# Designing a minibinder against ribosomal protein bS6

How does a small protein grip a surface that mixes oily side chains, charged groups and exposed backbone? Burying nonpolar atoms is generally favorable, but a polar group stripped of water needs a new partner. This is the problem posed by the small ribosomal subunit protein bS6 of Chlamydia pneumoniae.

Target sequence: MGKKENQLYEGAYVFSVTLSEEARRKALDKVISGITNYGGEIHKIHDQGRKKLAYTIRGAREGYYYFIYFSVSPGAITELWKEYHLNEDLLRFMTLRADSVKEVLEFASLPE

Starting binder, 93 residues: MIIIKINEDEEVIFDIENRQLIKYNKKTDEKEPILVAQNLKYDEEKKEIVVTLDFQISEETAESYFEIFKKAFKGKKVELKKKGGIYYLIVKL

The two are predicted to dock like this:
């Protein structure tokens, strides 16, 4: 308890639309398991569905968007990034320190 | 690698190769990642760190990210800009 505390992060994850629903769920489970394997805790998962990308990524114009609020030791963030970089199912990923868990996320609807 | 002095005890380290911004406390030797993002870069001509938020996000979410950056880069000018439907976070060094 007197050691470095877990910190709250928000992760944005975009999966390839070429994944089947089953493959997408397994890919999401892998992201979640990565976090929990480092002693992290999942607080909220926002399934934002299939949305257009801001620009084309590797030929894809859409992706499946998930935003995950989780806490984990800050030392794990670099290791998680390395794992994500090797994950071919992820088109995009970003991790940002967060101040609070957002219970509702509102995004601009497609098409824009 | 770019080191941004925040105050006597604190720095932000931009690890360009690993695309990370890390808050470093020199007194405690503690490192805390602030952001890891694929579209994090340094504009050498303008002396700016630029994060392209290339996700579909709300204005509320973009403003939340902006507040995190303002806290991390105290004493630096931090801007949130929107162009072509995309938000950008800019830190002027």
């Amino acid at each position: 308890m007197g050691k470095k505390e877990n910190q709250l992060y928000e992760g944005a994850y975009v999966f390839s639309v070429t994944l089947s629903e089953e493959a997408r769920r397994k890919a999401l489970d892998k992201v979640i398991s990565g976090i929990t394997n480092y002693g992290g805790e999942i607080h909220k998962i926002h399934d934002q569905g299939r949305k257009k990308l801001a620009y084309t990524i590797r030929g894809a114009r859409e992706g499946y968007y998930y935003f995950i609020y989780f806490s984990v030791s800050p030392g794990a963030i670099t290791e998680l990034w390395k794992e994500y970089h090797l994950n071919e199912d992820l088109l995009r990923f970003m991790t940002l320190r967060a101040d609070s868990v957002k219970e509702v996320l509102e995004f601009a609807s497609l098409p824009e | 690698m770019i080191i941004i002095k925040i105050n006597e005890d604190e720095e932000v380290i931009f690890d360009i190769e690993n695309r990370q911004l890390i808050k470093y406390n020199k007194k405690t030797d503690e490192k805390e990642p602030i952001l890891v993002a694929q579209n994090l870069k340094y504009d050498e001509e303008k002396k700016e760190i630029v994060v392209t938020l290339d996700f579909q996000i709300s204005e509320e979410t973009a403003e939340s990210y902006f507040e995190i950056f303002k806290k991390a880069f105290k004493g630096k000018k931090v801007e949130l800009k929107k162009k072509g439907g995309i938000y950008y976070l800019i830190v002027k060094l």

None of these binders has been made or tested, and all structures and binding effects are computed. Each mutant is compared with the parent, the best design so far, and its mutations carry forward only where stated. Mutations are always in the binder.

1. Do glutamine 20 to histidine, isoleucine 34 to glutamate and asparagine 39 to tyrosine together weaken the interaction? The original residues hydrogen-bond to target Thr78, Arg97 (backbone to backbone) and Tyr55, respectively. Yes, the predicted interaction is far weaker. The mutant cannot be placed reliably on the target, so no contacts explain the loss or single out a cause.

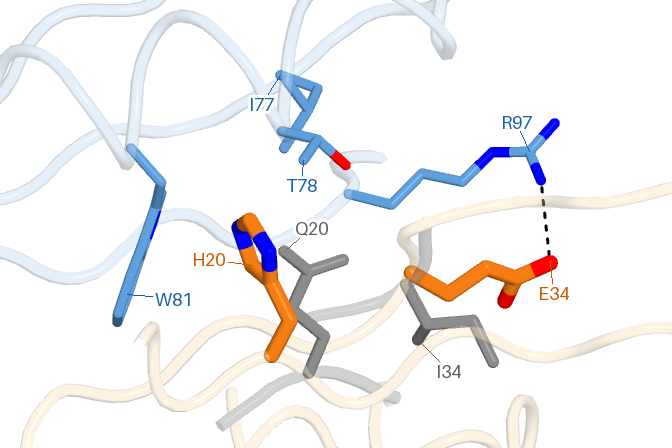
Glutamine 20 to histidine and isoleucine 34 to glutamate near target Thr78 and Arg97, with old side chains gray, new ones orange and target residues blue. The close-ups each come from a single predicted structure, whose polar contacts are dashed; the text goes by what most predictions agree on, which may be fewer bonds.

2. If the binder carries glutamine 38 to serine, glutamine 56 to glutamate and isoleucine 68 to valine, does binding strengthen? Gln38 touches target Trp81, Arg92 and Phe93, Gln56 target Tyr65, and Ile68 target Asp99. No, it is predicted to weaken instead. Ser38 retains only Phe93, Val68 shifts to target Leu96, and Glu56 gains backbone hydrogen bonds but lies near target Glu112. Lost packing and charge repulsion may both contribute.

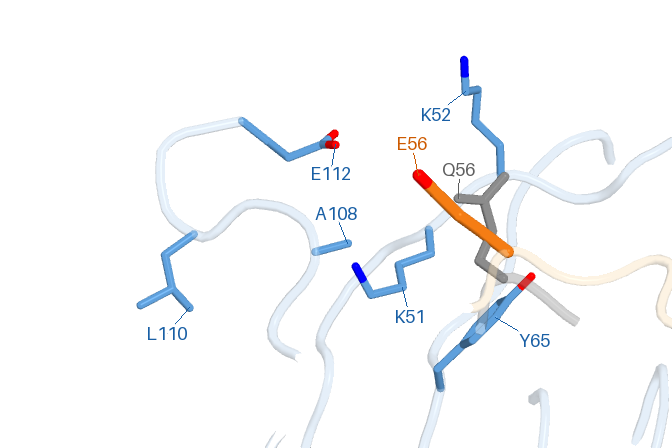
Glutamine 56 to glutamate, with target Lys52, Tyr65 and Glu112.

3. What happens to binding with aspartate 54 to phenylalanine? This loop aspartate hydrogen-bonds to target Tyr55 and forms a salt bridge with target Arg92. Predicted binding decreases. The ring loses both links and settles against target residues including Val14 and Arg92, which the binder's Phe55 gives up. It may be sacrificing polar bonds largely to compete with its neighbor.

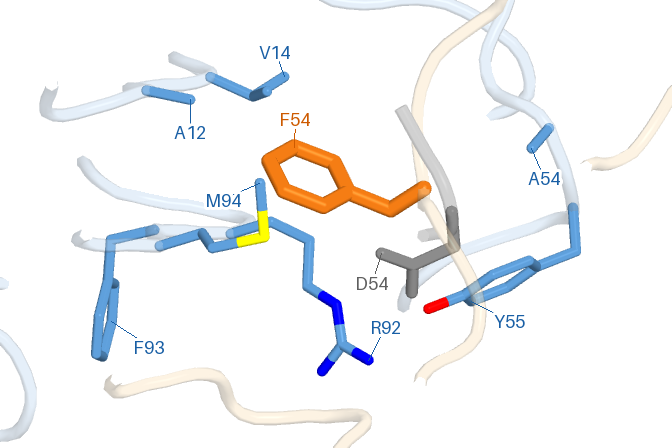
Aspartate 54 to phenylalanine, with target Val14, Tyr55 and Arg92.

4. Is the combination of aspartate 54 to glycine, serine 64 to tyrosine and tyrosine 65 to glycine enhancing, neutral or detrimental? Asp54 holds target Tyr55 and Arg92, Ser64 grazes target Lys102, and the binder's Tyr65 meets target Glu10, Met94 and Leu96. It is predicted to be detrimental. Tyr64 reaches target Tyr69, Ser100 and Lys102, but this probably cannot repay the side-chain contacts lost at the two glycines.

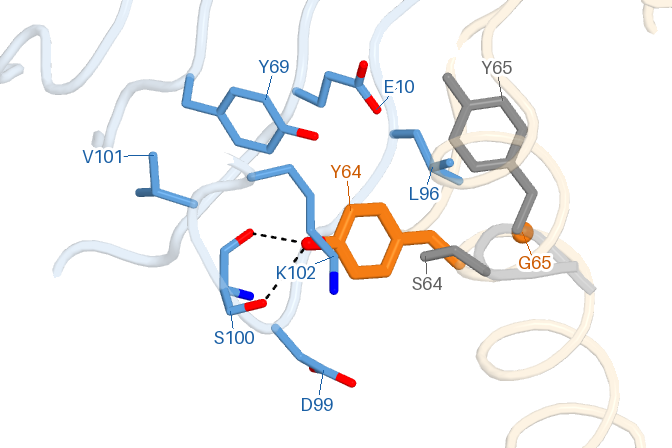
Serine 64 to tyrosine and tyrosine 65 to glycine, with target Glu10, Leu96 and Lys102.

5. Is glutamate 32 to tryptophan likely to hurt the interaction? This strand glutamate forms a salt bridge with target Arg97. No, the modelled interaction stays about the same. Tryptophan spreads over target Lys4, Asn6, Gln7, Pro74 and Arg97, so broader packing may offset the missing charge pair.

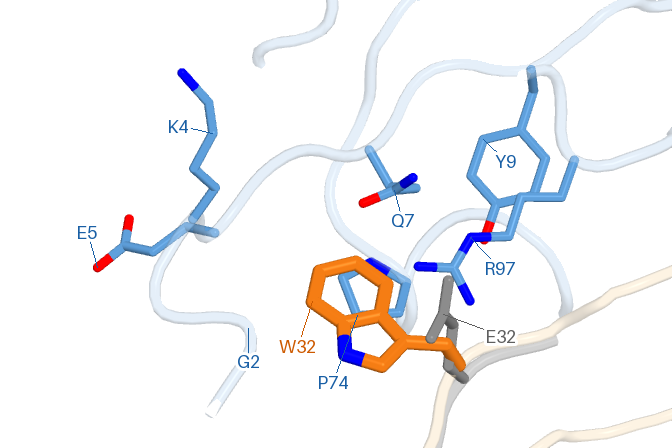
Glutamate 32 to tryptophan, with target Lys4, Gln7 and Arg97.

6. Does valine 36 to alanine weaken the interaction? This strand valine rests against target Trp81 and pairs its backbone with target Thr95. No, the predicted interaction tightens, and this mutant becomes the parent. Alanine keeps the same contacts, which leaves the gain unexplained, though a smaller side chain may fit more easily beside the ring.

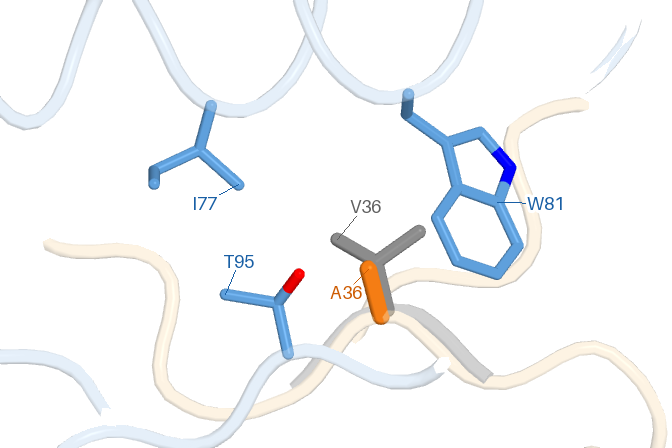
Valine 36 to alanine, with target Ile77, Trp81 and Thr95.

7. With alanine 37 to glutamate, asparagine 39 to methionine and glutamine 56 to glutamate, does binding get stronger? The parent residues touch target Met94, Tyr55 and Tyr65, respectively. No, computed binding weakens. Glu37 gains a salt bridge to target Arg92, Met39 trades its hydrogen bond for packing, and Glu56 adds contact with target Lys51 and Leu110. The binder's Leu53 and Phe55 lose nonpolar contacts, which may outweigh the additions.

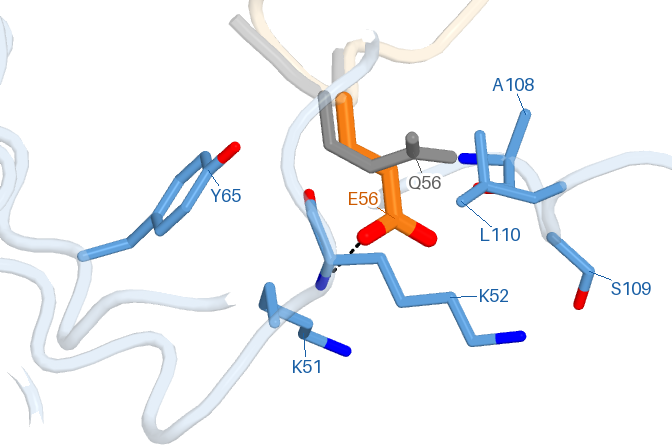
Glutamine 56 to glutamate, with target Lys51, Tyr65 and Leu110.

8. What does proline 33 to tryptophan do to binding? The proline lies against target Pro74 and Ile77, and its backbone bonds to target Tyr9. Predicted binding stays put. Tryptophan keeps these contacts and adds a hydrogen bond to target Thr78, but the binder's Ile57 leaves target Phe67, perhaps cancelling any benefit.

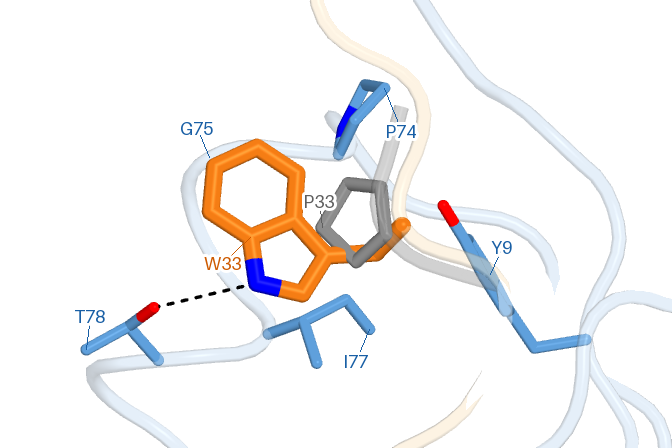
Proline 33 to tryptophan, with target Tyr9, Pro74 and Thr78.

9. Does glutamate 60 to arginine enhance affinity, leave it alone or harm it? This helix glutamate sits near the like charge of target Glu106. It harms predicted affinity. Arginine removes the repulsion but finds no lasting partner, and packing on target Tyr65, Arg97 and Asp99 is lost elsewhere. Those shifts may matter more than the charge.

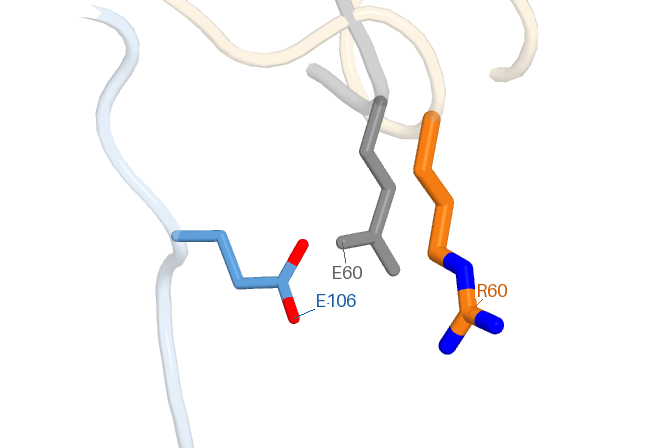
Glutamate 60 to arginine, with target Glu106.

10. Should we expect isoleucine 68 to glutamine to hurt? The isoleucine, on the binder's helix, leans on target Asp99. No, the interaction is predicted to stay much the same. Glutamine hydrogen-bonds to that aspartate instead, plausibly an even trade because water competes for such bonds.

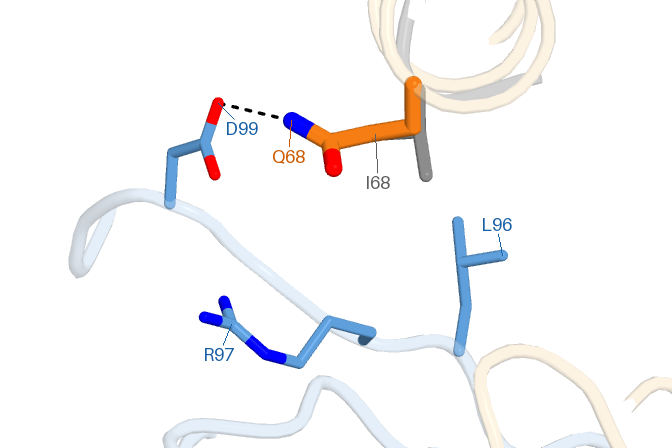
Isoleucine 68 to glutamine, with target Leu96 and Asp99.

11. Does glutamine 20 to threonine loosen the interaction? This strand glutamine touches target Thr78 and hydrogen-bonds to it. Yes, it weakens the modelled interaction. Threonine makes no steady contact with the target, suggesting that its short, branched side chain cannot span the gap.

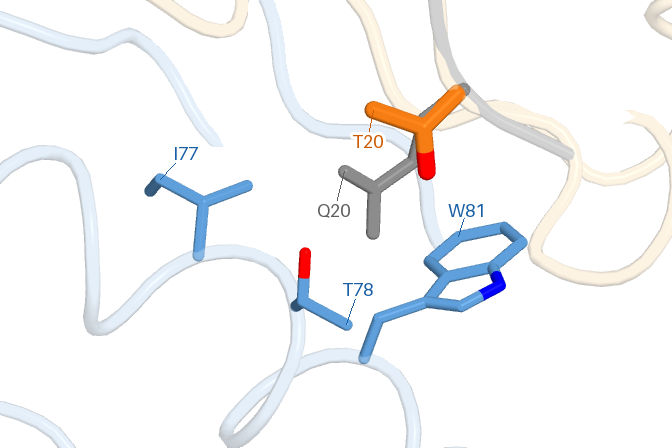
Glutamine 20 to threonine, with target Thr78 and Trp81.

12. If the binder carries glutamate 32 to tyrosine, alanine 36 to lysine and aspartate 54 to phenylalanine, does it hold more tightly? The two acids pair with target Arg97 and Arg92, while Ala36 touches target Trp81. No, its predicted hold weakens. Tyr32 hydrogen-bonds to target Gln7 and Arg97, and Lys36 to target His85, but both salt bridges disappear. That loss and rearrangement around Trp81 are possible causes.

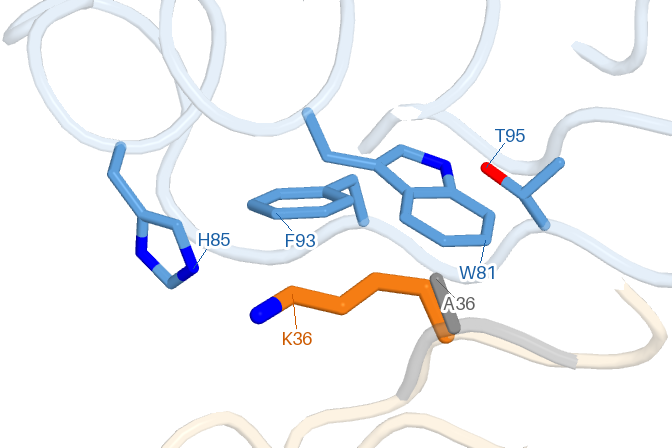
Alanine 36 to lysine, with target Trp81, His85 and Phe93.

13. How does binding respond to glutamine 20 to methionine? The parent's glutamine still hydrogen-bonds to target Thr78. Predicted binding increases, and this mutant becomes the parent. Methionine lies against both Thr78 and target Trp81. A long, flexible, nonpolar chain reaching the ring seems to be worth more than the hydrogen bond.

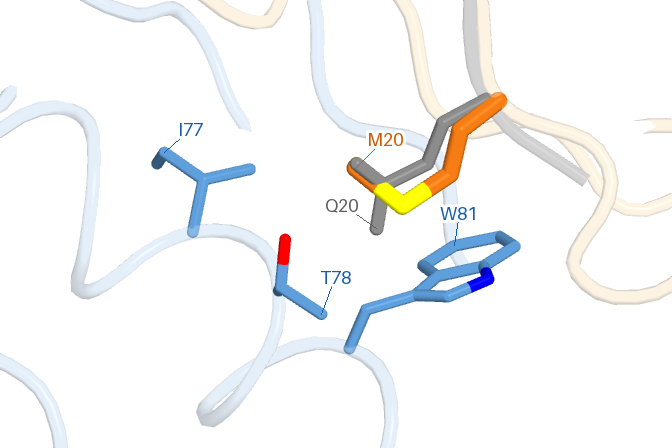
Glutamine 20 to methionine, with target Thr78 and Trp81.

14. Is lysine 31 to glutamate enhancing, neutral or detrimental? This strand lysine only brushes target Pro74. The computed effect is neutral. Glutamate makes only glancing contact with target Lys4 and Pro74, so the position is probably too peripheral for its charge to matter.

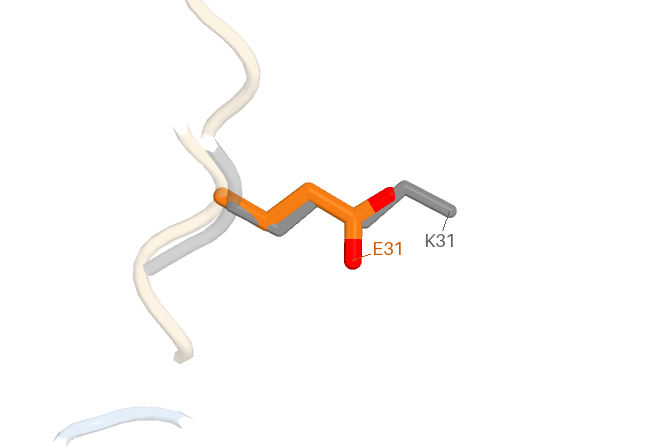
Lysine 31 to glutamate, with no target residue near enough to be drawn.

15. Is glutamine 38 to isoleucine likely to hurt? This loop glutamine touches target Trp81, Arg92 and Phe93, and hydrogen-bonds to the Phe93 backbone. Yes, it is predicted to hurt. Isoleucine keeps the packing and adds target His85, but its side chain cannot hydrogen-bond, which probably leaves that backbone group poorly satisfied.

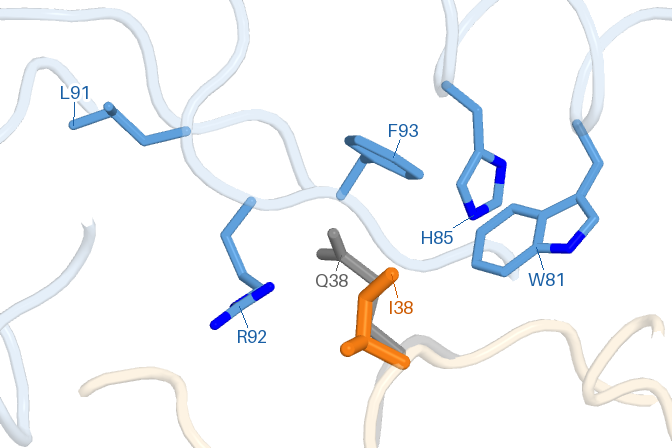
Glutamine 38 to isoleucine, with target Trp81, His85 and Phe93.

16. Do alanine 37 to tryptophan, asparagine 39 to methionine and isoleucine 86 to phenylalanine weaken the interaction? Ala37 touches target Met94, Asn39 now only skims target Tyr55, and Ile86 meets target Ala54. No, the predicted interaction tightens, and all three mutations pass into the parent. Trp37 covers target Arg92, Phe93 and Met94, Phe86 covers target Leu53 and Ala54, and Met39 hardly engages. The rings probably bury more surface, though this mutant cannot apportion the credit.

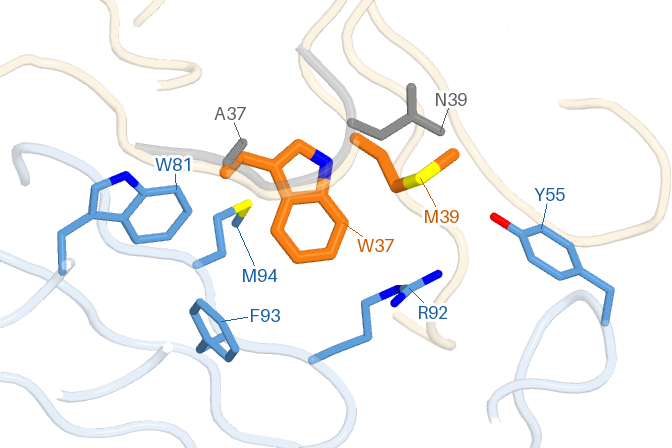
Alanine 37 to tryptophan and asparagine 39 to methionine, with target Tyr55, Arg92 and Met94.

17. With aspartate 54 to phenylalanine, tyrosine 65 to methionine and phenylalanine 86 to tyrosine, does binding strengthen? Asp54 bonds to target Tyr55 and Arg92, the binder's Tyr65 bonds to target Glu10, and Phe86 rests on target Leu53 and Ala54. No, predicted binding stays about the same. Those polar bonds vanish, but Phe54 and Met65 retain some packing, while Tyr86 bonds to the backbone of target Leu53 and reaches target Leu110. Gains and losses may balance.

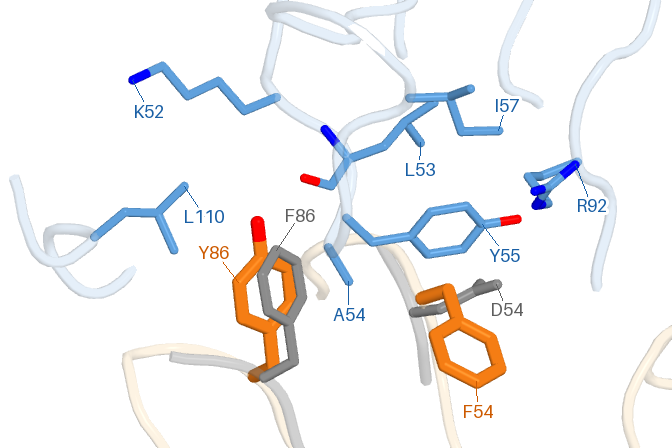
Aspartate 54 to phenylalanine and phenylalanine 86 to tyrosine, with target Leu53, Tyr55 and Leu110.

18. What happens with arginine 19 to glycine? This strand arginine has only marginal contact with target Trp81. Modelled binding holds steady. Glycine is similarly detached, suggesting that the side chain contributes little to the interface.

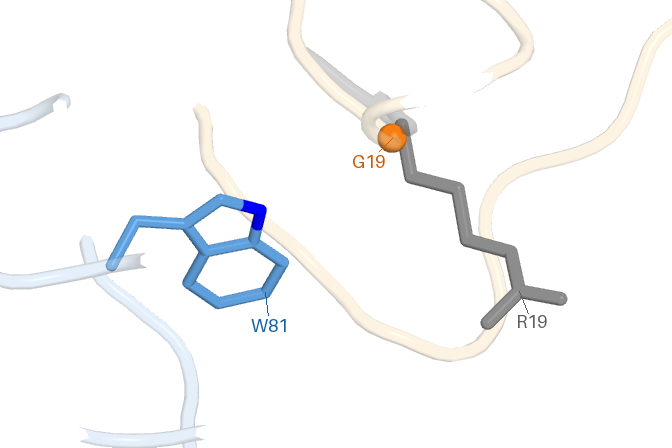
Arginine 19 to glycine, with target Trp81.

19. Is tryptophan 37 to phenylalanine enhancing, neutral or detrimental? The tryptophan lies across target Arg92, Phe93 and Met94. It is detrimental to predicted affinity. Phenylalanine touches the same residues, but its smaller ring probably covers them less fully, and the binder's Gln38 loses a hydrogen bond to the backbone of target Leu91.

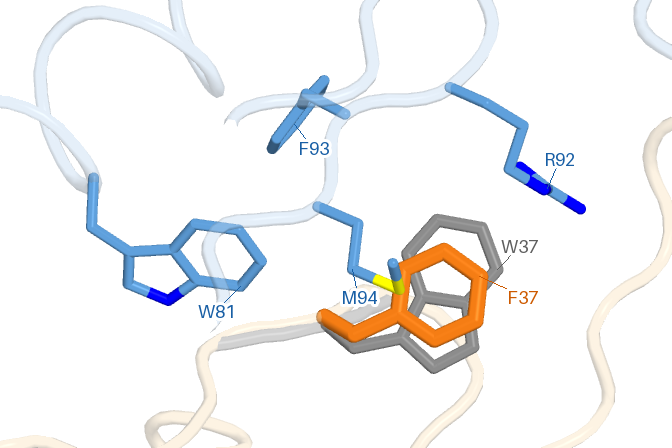
Tryptophan 37 to phenylalanine, with target Arg92, Phe93 and Met94.

The best design is mutant 16, which is predicted to bind far better than the start. It carries glutamine 20 to methionine, valine 36 to alanine, alanine 37 to tryptophan, asparagine 39 to methionine and isoleucine 86 to phenylalanine.

Final binder: MIIIKINEDEEVIFDIENRMLIKYNKKTDEKEPILAWQMLKYDEEKKEIVVTLDFQISEETAESYFEIFKKAFKGKKVELKKKGGFYYLIVKL

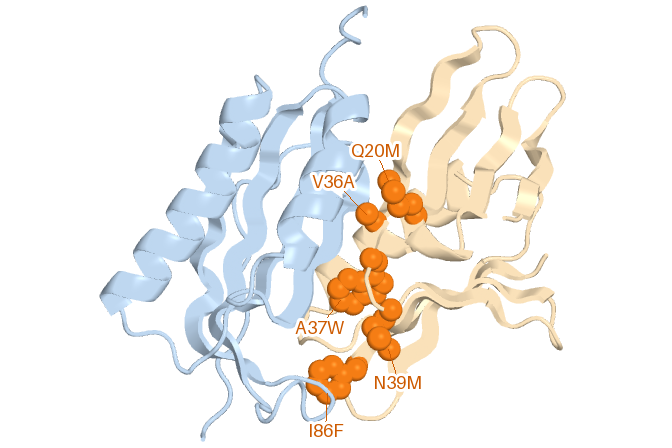
The whole final complex, with the target pale blue, the binder pale orange and side chains that differ from the start as orange spheres.

What does this target want from a binder? The predictions favor a strand whose backbone, at binder positions 34 and 36, pairs with target Arg97 and Thr95, while the binder's Leu35, Leu53, Phe55 and Tyr65 gather around target Met94. Beside target Trp81, they favor a small residue at position 36 and a long nonpolar one at 20. Position 37 does best with the broad ring of tryptophan, and 38 with a glutamine that both packs and bonds to target backbone. Aspartate at 54 suits target Tyr55 and Arg92, although its loss is tolerated in one combination. An aromatic residue at 86 fits against target Leu53 and Ala54, but its separate value is untested, as is that of the binder's Met39.

The predictions argue against a short side chain at 20, a smaller ring at 37, isoleucine at 38, phenylalanine alone at 54 and arginine at 60. The single mutations tried at 19, 31, 32, 33 and 68 make little predicted difference, even where they add contacts.